The starting design is a nanobody modelled against the thiamine biosynthesis protein ThiS from Planctomycetota. Its CDR3 lies across the target's strands and the end of a helix, with CDR1 and the framework touching alongside. All structures and outcomes here are computed, so they are plausible predictions that no measurement has confirmed.

Target sequence: MLSLTINGKKREFAAGLIKATLSSLLDELGINHATIVAEVDGEIIKRQDFDETKLSSGQRIELVRFVGGG

Starting nanobody: QWQLVESGGGLVQAGGSLRLSCTASGFTVSSRNMGWYRQTAGNEREWVAAIGSDGETKYADSVKGRFTISRDNAKNTVYLQMNSLKPEDTAVYYCAAIRLDLQTLDFEYYWGQGTPVTVSS

Predicted structure:
């Protein structure tokens, strides 16, 4: 089980995240990786590093959408 | 309003098969990642399988090779074909989708009512 705080809300993911990476979290949520800026425990994560960024219980994740034409 | 309705659960002997169905309303199943989860009494819900909007499928290790997720877009329905069932597969099975607010990136899981599956030894 993985417990994360995402955009200020505590979330619990049972066995739903196969690799428990930032990339797999975004895929599970249906978020296009190119449309957001991601920060894990205060560190901005480059999009090229999403696949290799492992998630652990207790981490704080901030996701911010780029503002633009829809 | 989003709704998910599961069906197809029941009692089956070990080694048997069942096909679960999940019919959605209020959204198109092909527009979202869809998943199957299961839960036994006193335990957390366990992820079982997922199908992405692009049609890619993923499975928990405990069901790989035995379960197949698929969808029929014309019927707005997602299926879970469960073969070679074991007593350990006994659970209430839930269909789920995540509703994402594209402006705030807030999200919520939407669940069906669940369909119970009992696999007898």
């Amino acid at each position: 089980m993985l417990s994360l705080t995402i955009n200020g809300k505590k979330r619990e993911f049972a066995a739903g995240l196969i690799k428990a990476t930032l990339s797999s979290l975004l895929d599970e949520l249906g978020i296009n990786h190119a449309t957001i800026v991601a920060e894990v425990d205060g560190e901005i994560i480059k999009r090229q590093d999403f696949d290799e960024t492992k998630l652990s219980s207790g981490q704080r994740i901030e996701l911010v959408r780029f503002v633009g034409g829809g | 309003q989003w709704q998910l309705v599961e069906s197809g659960g029941g009692l089956v002997q070990a080694g048997g098969s069942l096909r679960l169905s999940c019919t959605a309303s209020g959204f198109t199943v092909s527009s979202r990642n869809m998943g199957w989860y299961r839960q036994t009494a006193g335990n957390e819900r366990e992820w079982v399988a997922a199908i992405g909007s692009d049609g890619e499928t993923k499975y928990a290790d405990s069901v790989k090779g035995r379960f197949t997720i698929s969808r029929d877009n014309a019927k707005n329905t997602v299926y879970l074909q469960m073969n070679s069932l074991k007593p350990e597969d006994t659970a209430v099975y839930y269909c789920a989708a995540i509703r994402l607010d594209l402006q705030t990136l807030d999200f919520e899981y939407y669940w069906g009512q669940g369909t119970p599956v009992t696999v007898s030894s």

Numbering runs sequentially along each chain, without an antibody scheme. In CDR3, L105 and F107 rest on largely hydrophobic target patches, and D106 pairs with target K9 and R11. Every substitution is in the binder, and each mutant is compared with the parent sequence, the best design up to that point.

What does R32N do in CDR1? Predicted affinity increases, and N32 enters the parent sequence. Neither arginine nor asparagine keeps contact with the target here. Neighbouring binder N33 gains a hydrogen bond to the backbone of target E28, so the benefit may be indirect.

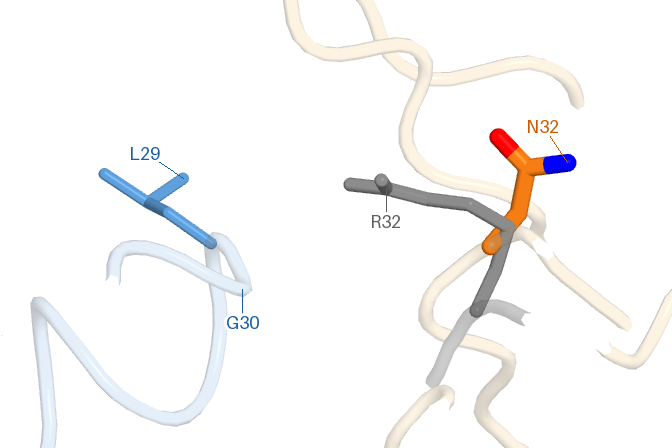
R32N near target L29 and G30, with the old side chain gray, the new one orange and target residues blue. Dashes in these pictures mark polar contacts in a single prediction; the discussion ignores those that don't recur across predictions.

How does I98V in CDR3 fare? The mutant is predicted to bind far more weakly, so I98 stays. The isoleucine sits against target E28 and L29, whereas the valine mutant cannot be placed reliably. Valine is only one carbon smaller, which suggests that reaching this helix requires a close fit.

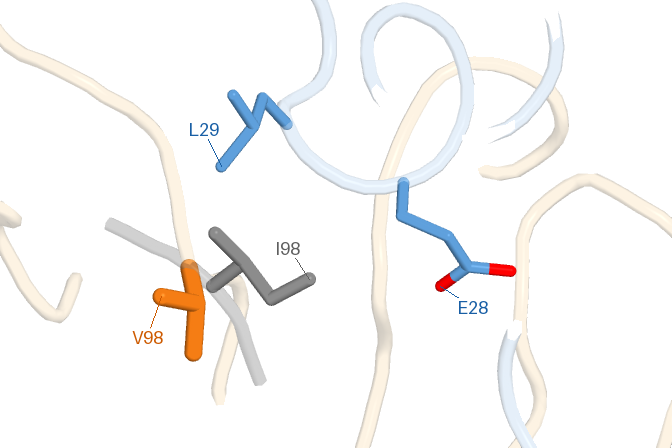
I98V beside target E28 and L29.

What follows from L100T, also in CDR3? It is predicted to strengthen binding and is carried forward. Leucine contacts target I31; threonine keeps that contact and adds a hydrogen bond to the backbone of target L29, while binder Y37 gains contact with target L17. The hydroxyl probably helps by satisfying an exposed backbone group at the helix end.

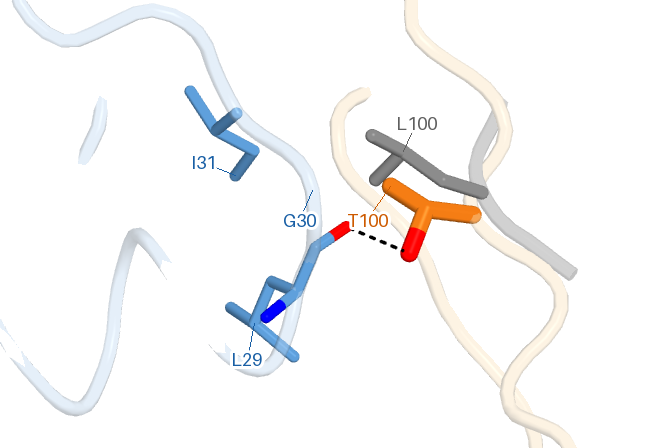
L100T with target L29, G30 and I31.

What about T100V at the same position? Predicted affinity decreases sharply, and T100 is retained. Valine resembles threonine in shape but lacks its hydroxyl: it only grazes target L29 and loses the contact with I31. Framework contacts with target A14, A15 and L17 also disappear, while new ones form with G30 and D27. The comparison supports a role for the hydrogen bond.

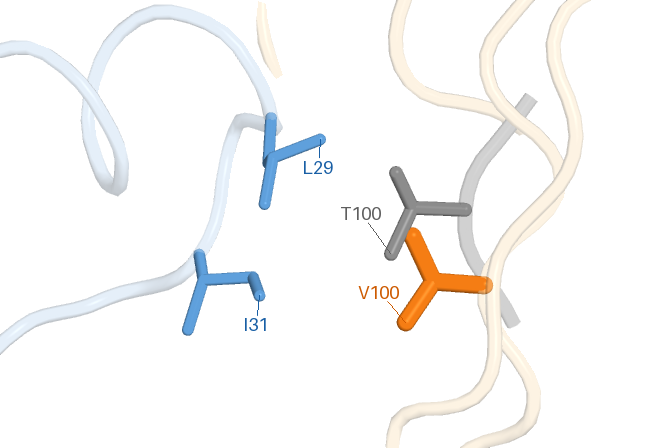
T100V with target L29 and I31.

How does N32H/E56G, spanning CDR1 and CDR2, compare? This mutant is predicted to bind more tightly and becomes the parent sequence. Neither position engages the target consistently before or after, so the contacts do not explain the gain, and neither substitution can be credited alone.

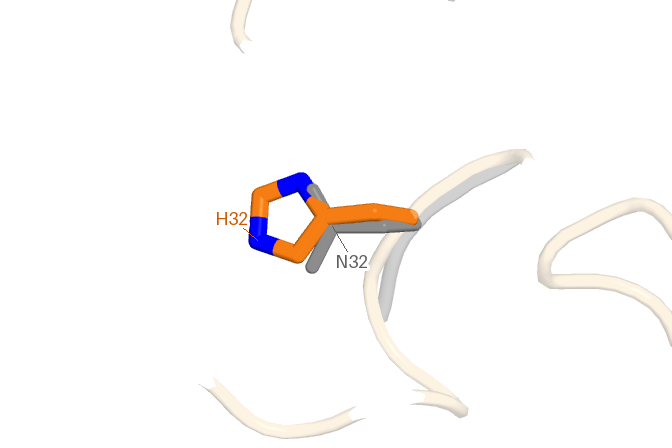
N32H, with no target residue near enough to draw.

What is the effect of Y109V in CDR3? It is predicted to be very damaging and is dropped. Tyrosine lies against target F13 and hydrogen-bonds to target E28, while valine makes no lasting contact. The site appears to suit an aromatic ring that carries a polar tip out to the acidic side chain.

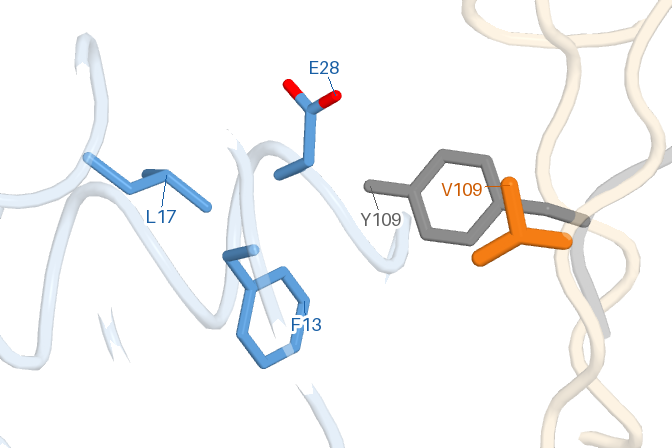
Y109V with target F13, L17 and E28.

What happens with L105F in CDR3? Predicted affinity is about the same, and the parent sequence keeps leucine. Both side chains contact target I31, I36, L63, V64 and R65, so this patch seems to accept a larger hydrophobic group without rewarding it. Nearby, binder T104 gains a backbone hydrogen bond to target N7 as binder Q103 loses its own to target R65.

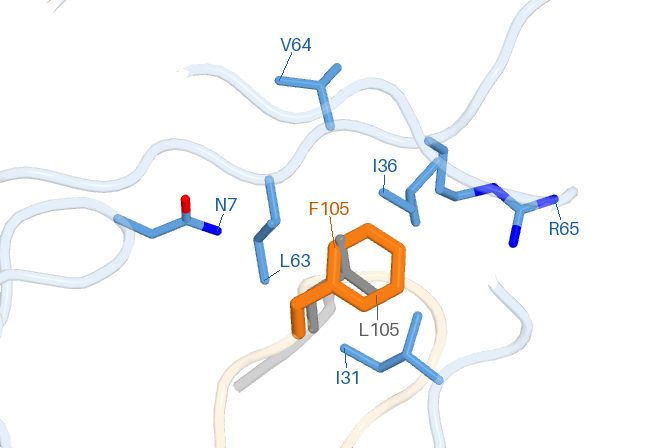
L105F among target N7, I31, I36, L63, V64 and R65.

How do the paired methionines of T100M/L105M perform? The mutant is predicted to bind much worse and is set aside. M100 touches target L29 and I31 but gives up threonine's hydrogen bond. M105 retains target I31 and L63 while losing I36, V64 and R65. Binder Q103 also loses its bond to target R65, although binder Y37 gains one to target E28. Either substitution could account for the decline.

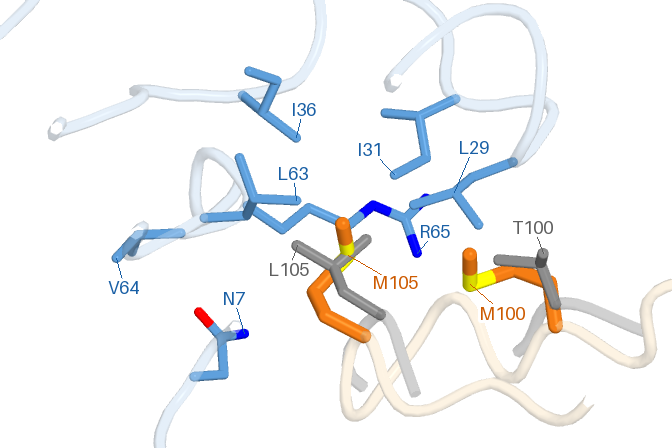
T100M/L105M with target residues including L29, I31, I36 and L63.

What does I98F/D106G do to CDR3? It is predicted to weaken binding greatly and is not kept. In the parent sequence, I98 meets target L29 and D106 forms salt bridges with target K9 and R11; the mutant has no dependable bound arrangement. Phenylalanine may crowd the helix, and glycine removes a complementary charge, but their effects cannot be separated.

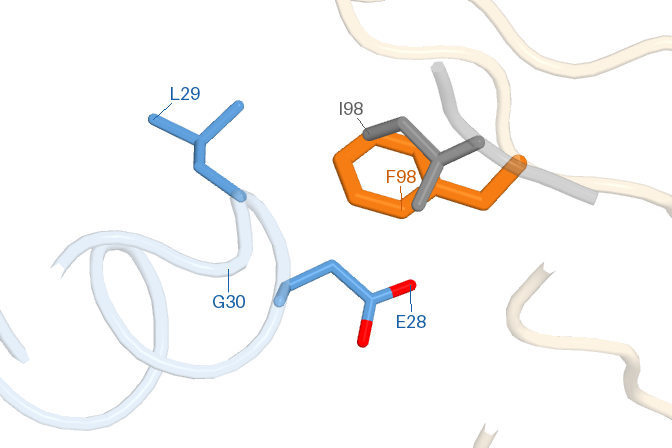
I98F beside target E28, L29 and G30.

Where does L105V stand? Predicted affinity decreases, so leucine remains. Valine still reaches target I36, L63 and R65 but loses I31 and V64. Binder Q103 loses its backbone bond too, though that also happens with the tolerated phenylalanine. Incomplete coverage of the patch by a shorter side chain is therefore the likelier cause.

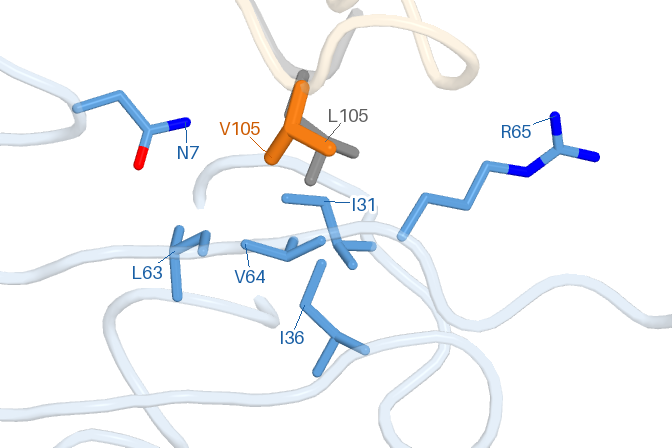
L105V among target N7, I31, I36, L63, V64 and R65.

What comes of S53R/Q103E, in CDR2 and CDR3? The pair is predicted to be tolerated, with no clear gain, and the parent sequence stands. S53 has no persistent target contact, and R53 merely brushes target G30. At binder position 103, a backbone hydrogen bond to target R65 gives way to a marginal contact, suggesting that this bond is dispensable.

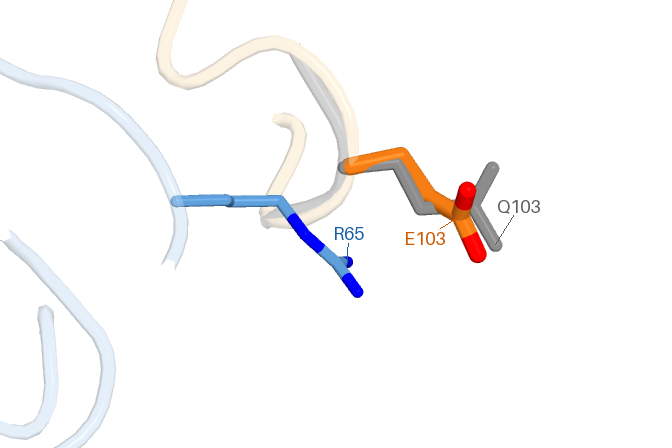
Q103E, from S53R/Q103E, beside target R65.

And what of N33I/Q103E? This mutant is predicted to bind far more weakly and is discarded. In CDR1, N33 hydrogen-bonds to the backbone of target D27 and E28, whereas isoleucine simply rests against E28. Binder Y109 also loses target F13. Target R65 gains a salt bridge with binder E103 and a backbone bond from binder L102, evidently without compensating. Since the previous mutant tolerates Q103E, suspicion falls on N33I.

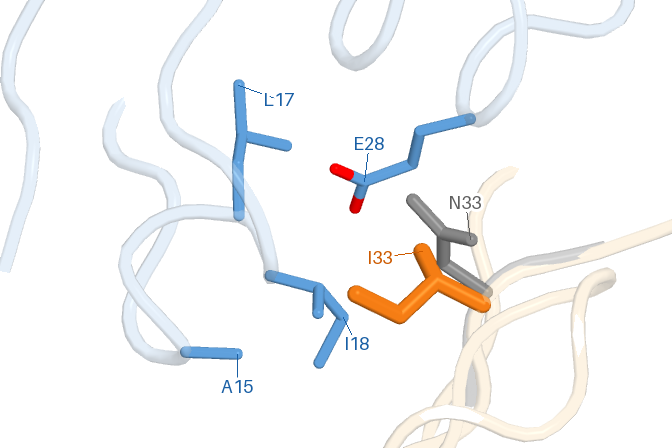
N33I with target A15, L17, I18 and E28, the old binder laid onto the new pose.

How does T100W/Y109K affect the complex? Predicted affinity decreases steeply, and neither substitution is adopted. The pair removes threonine's bond to the target L29 backbone and tyrosine's contacts with target F13 and E28, and no trustworthy placement emerges. Tryptophan may be too bulky and lysine a poor replacement for a ring, but the blame cannot be divided.

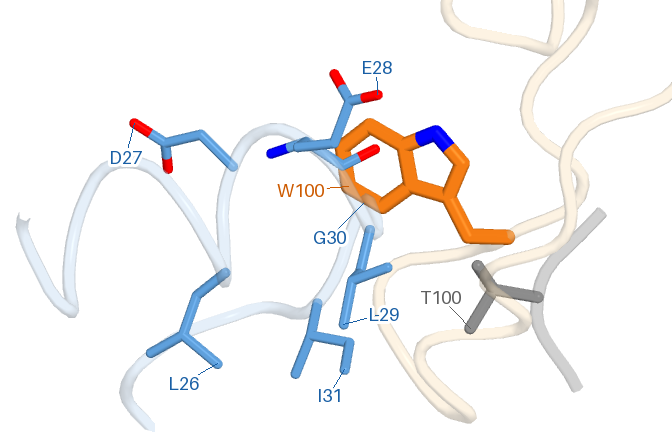
T100W near target residues L26 through I31, the mutant laid onto the earlier design's pose.

What does L102I in CDR3 bring? Predicted binding is essentially unchanged, and L102 stays. Leucine leans on target I31, while isoleucine only skims target R65. That contact with I31 seems to contribute little, perhaps because binder L105 also covers it.

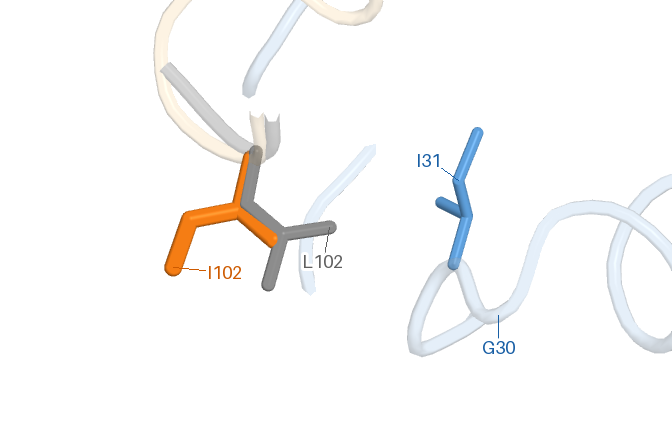
L102I near target G30 and I31.

What is the result of F107K in CDR3? It is predicted to be severely damaging, so F107 is kept. Phenylalanine nestles among target I6, R11, F13 and L29, and its backbone hydrogen-bonds to R11. With lysine, the model finds no convincing complex. A positive charge probably suits neither this hydrophobic site nor the neighbouring arginine.

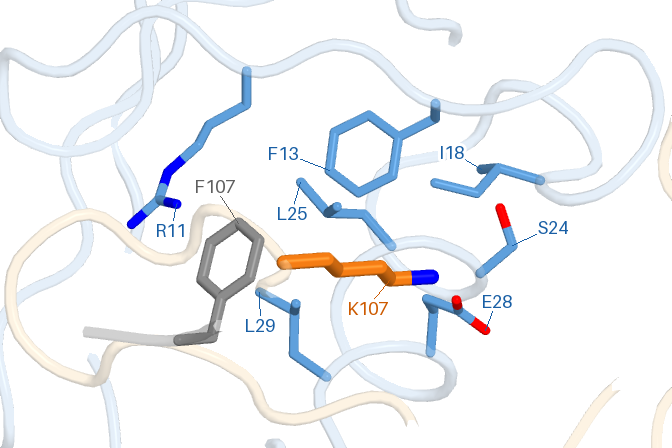
F107K with target residues including R11, F13 and L29, the mutant laid onto the earlier design's pose.

What does Q103E do alone? Predicted affinity holds about level, leaving the parent sequence as it is. Both residues hydrogen-bond to target R65 through their backbone, an interaction that needs no particular side chain. This strengthens the inference that N33I causes the loss in N33I/Q103E.

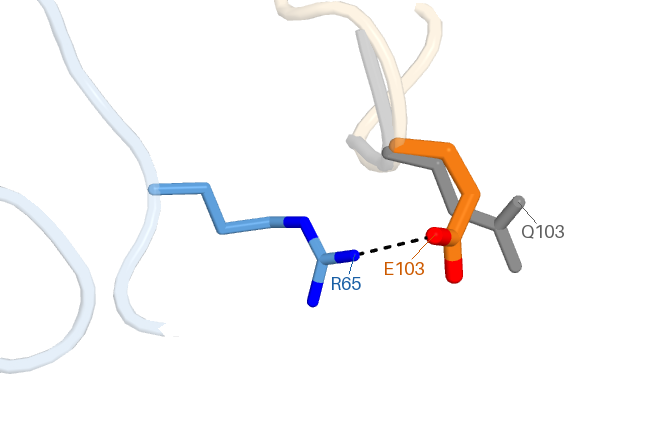
Q103E alone, beside target R65.

The best design overall carries R32H/E56G/L100T relative to the start. It is predicted to bind far more tightly, and its interface is modelled with confidence.

Final nanobody: QWQLVESGGGLVQAGGSLRLSCTASGFTVSSHNMGWYRQTAGNEREWVAAIGSDGGTKYADSVKGRFTISRDNAKNTVYLQMNSLKPEDTAVYYCAAIRTDLQTLDFEYYWGQGTPVTVSS

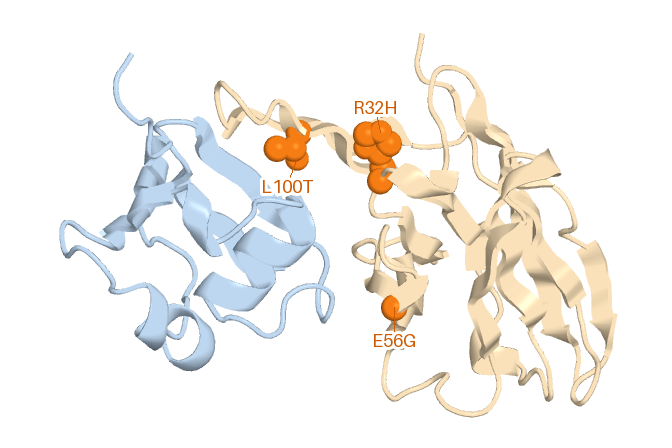
The whole final complex, with the target pale blue, the binder pale orange and side chains that differ from the start as orange spheres.

Against this target, the predictions favor a binder whose CDR3 supplies well-fitted hydrophobic side chains: F107 among target I6, F13 and L29, isoleucine at 98 against the helix, and leucine or phenylalanine at 105 across the patch around target I36 and L63. They also favor small polar residues, binder N33 and T100, that hydrogen-bond to the target backbone at D27 through L29, and a tyrosine at 109 that reaches target F13 and E28. Binder D106 complements target K9 and R11, and framework Y37 and W47 cover the target loop around L17, although their individual contributions are untested. Binder H32 and G56 are favored as a pair, for reasons the contacts leave open.

Binder positions 53, 102 and 103 accept the substitutions tried with little predicted effect. The changes to avoid, according to the predictions, are shortening 98, 105 or 109 to valine, replacing the hydrogen-bonding side chains at 33 or 100 with hydrophobic ones, and putting a positive charge in place of the ring at 107.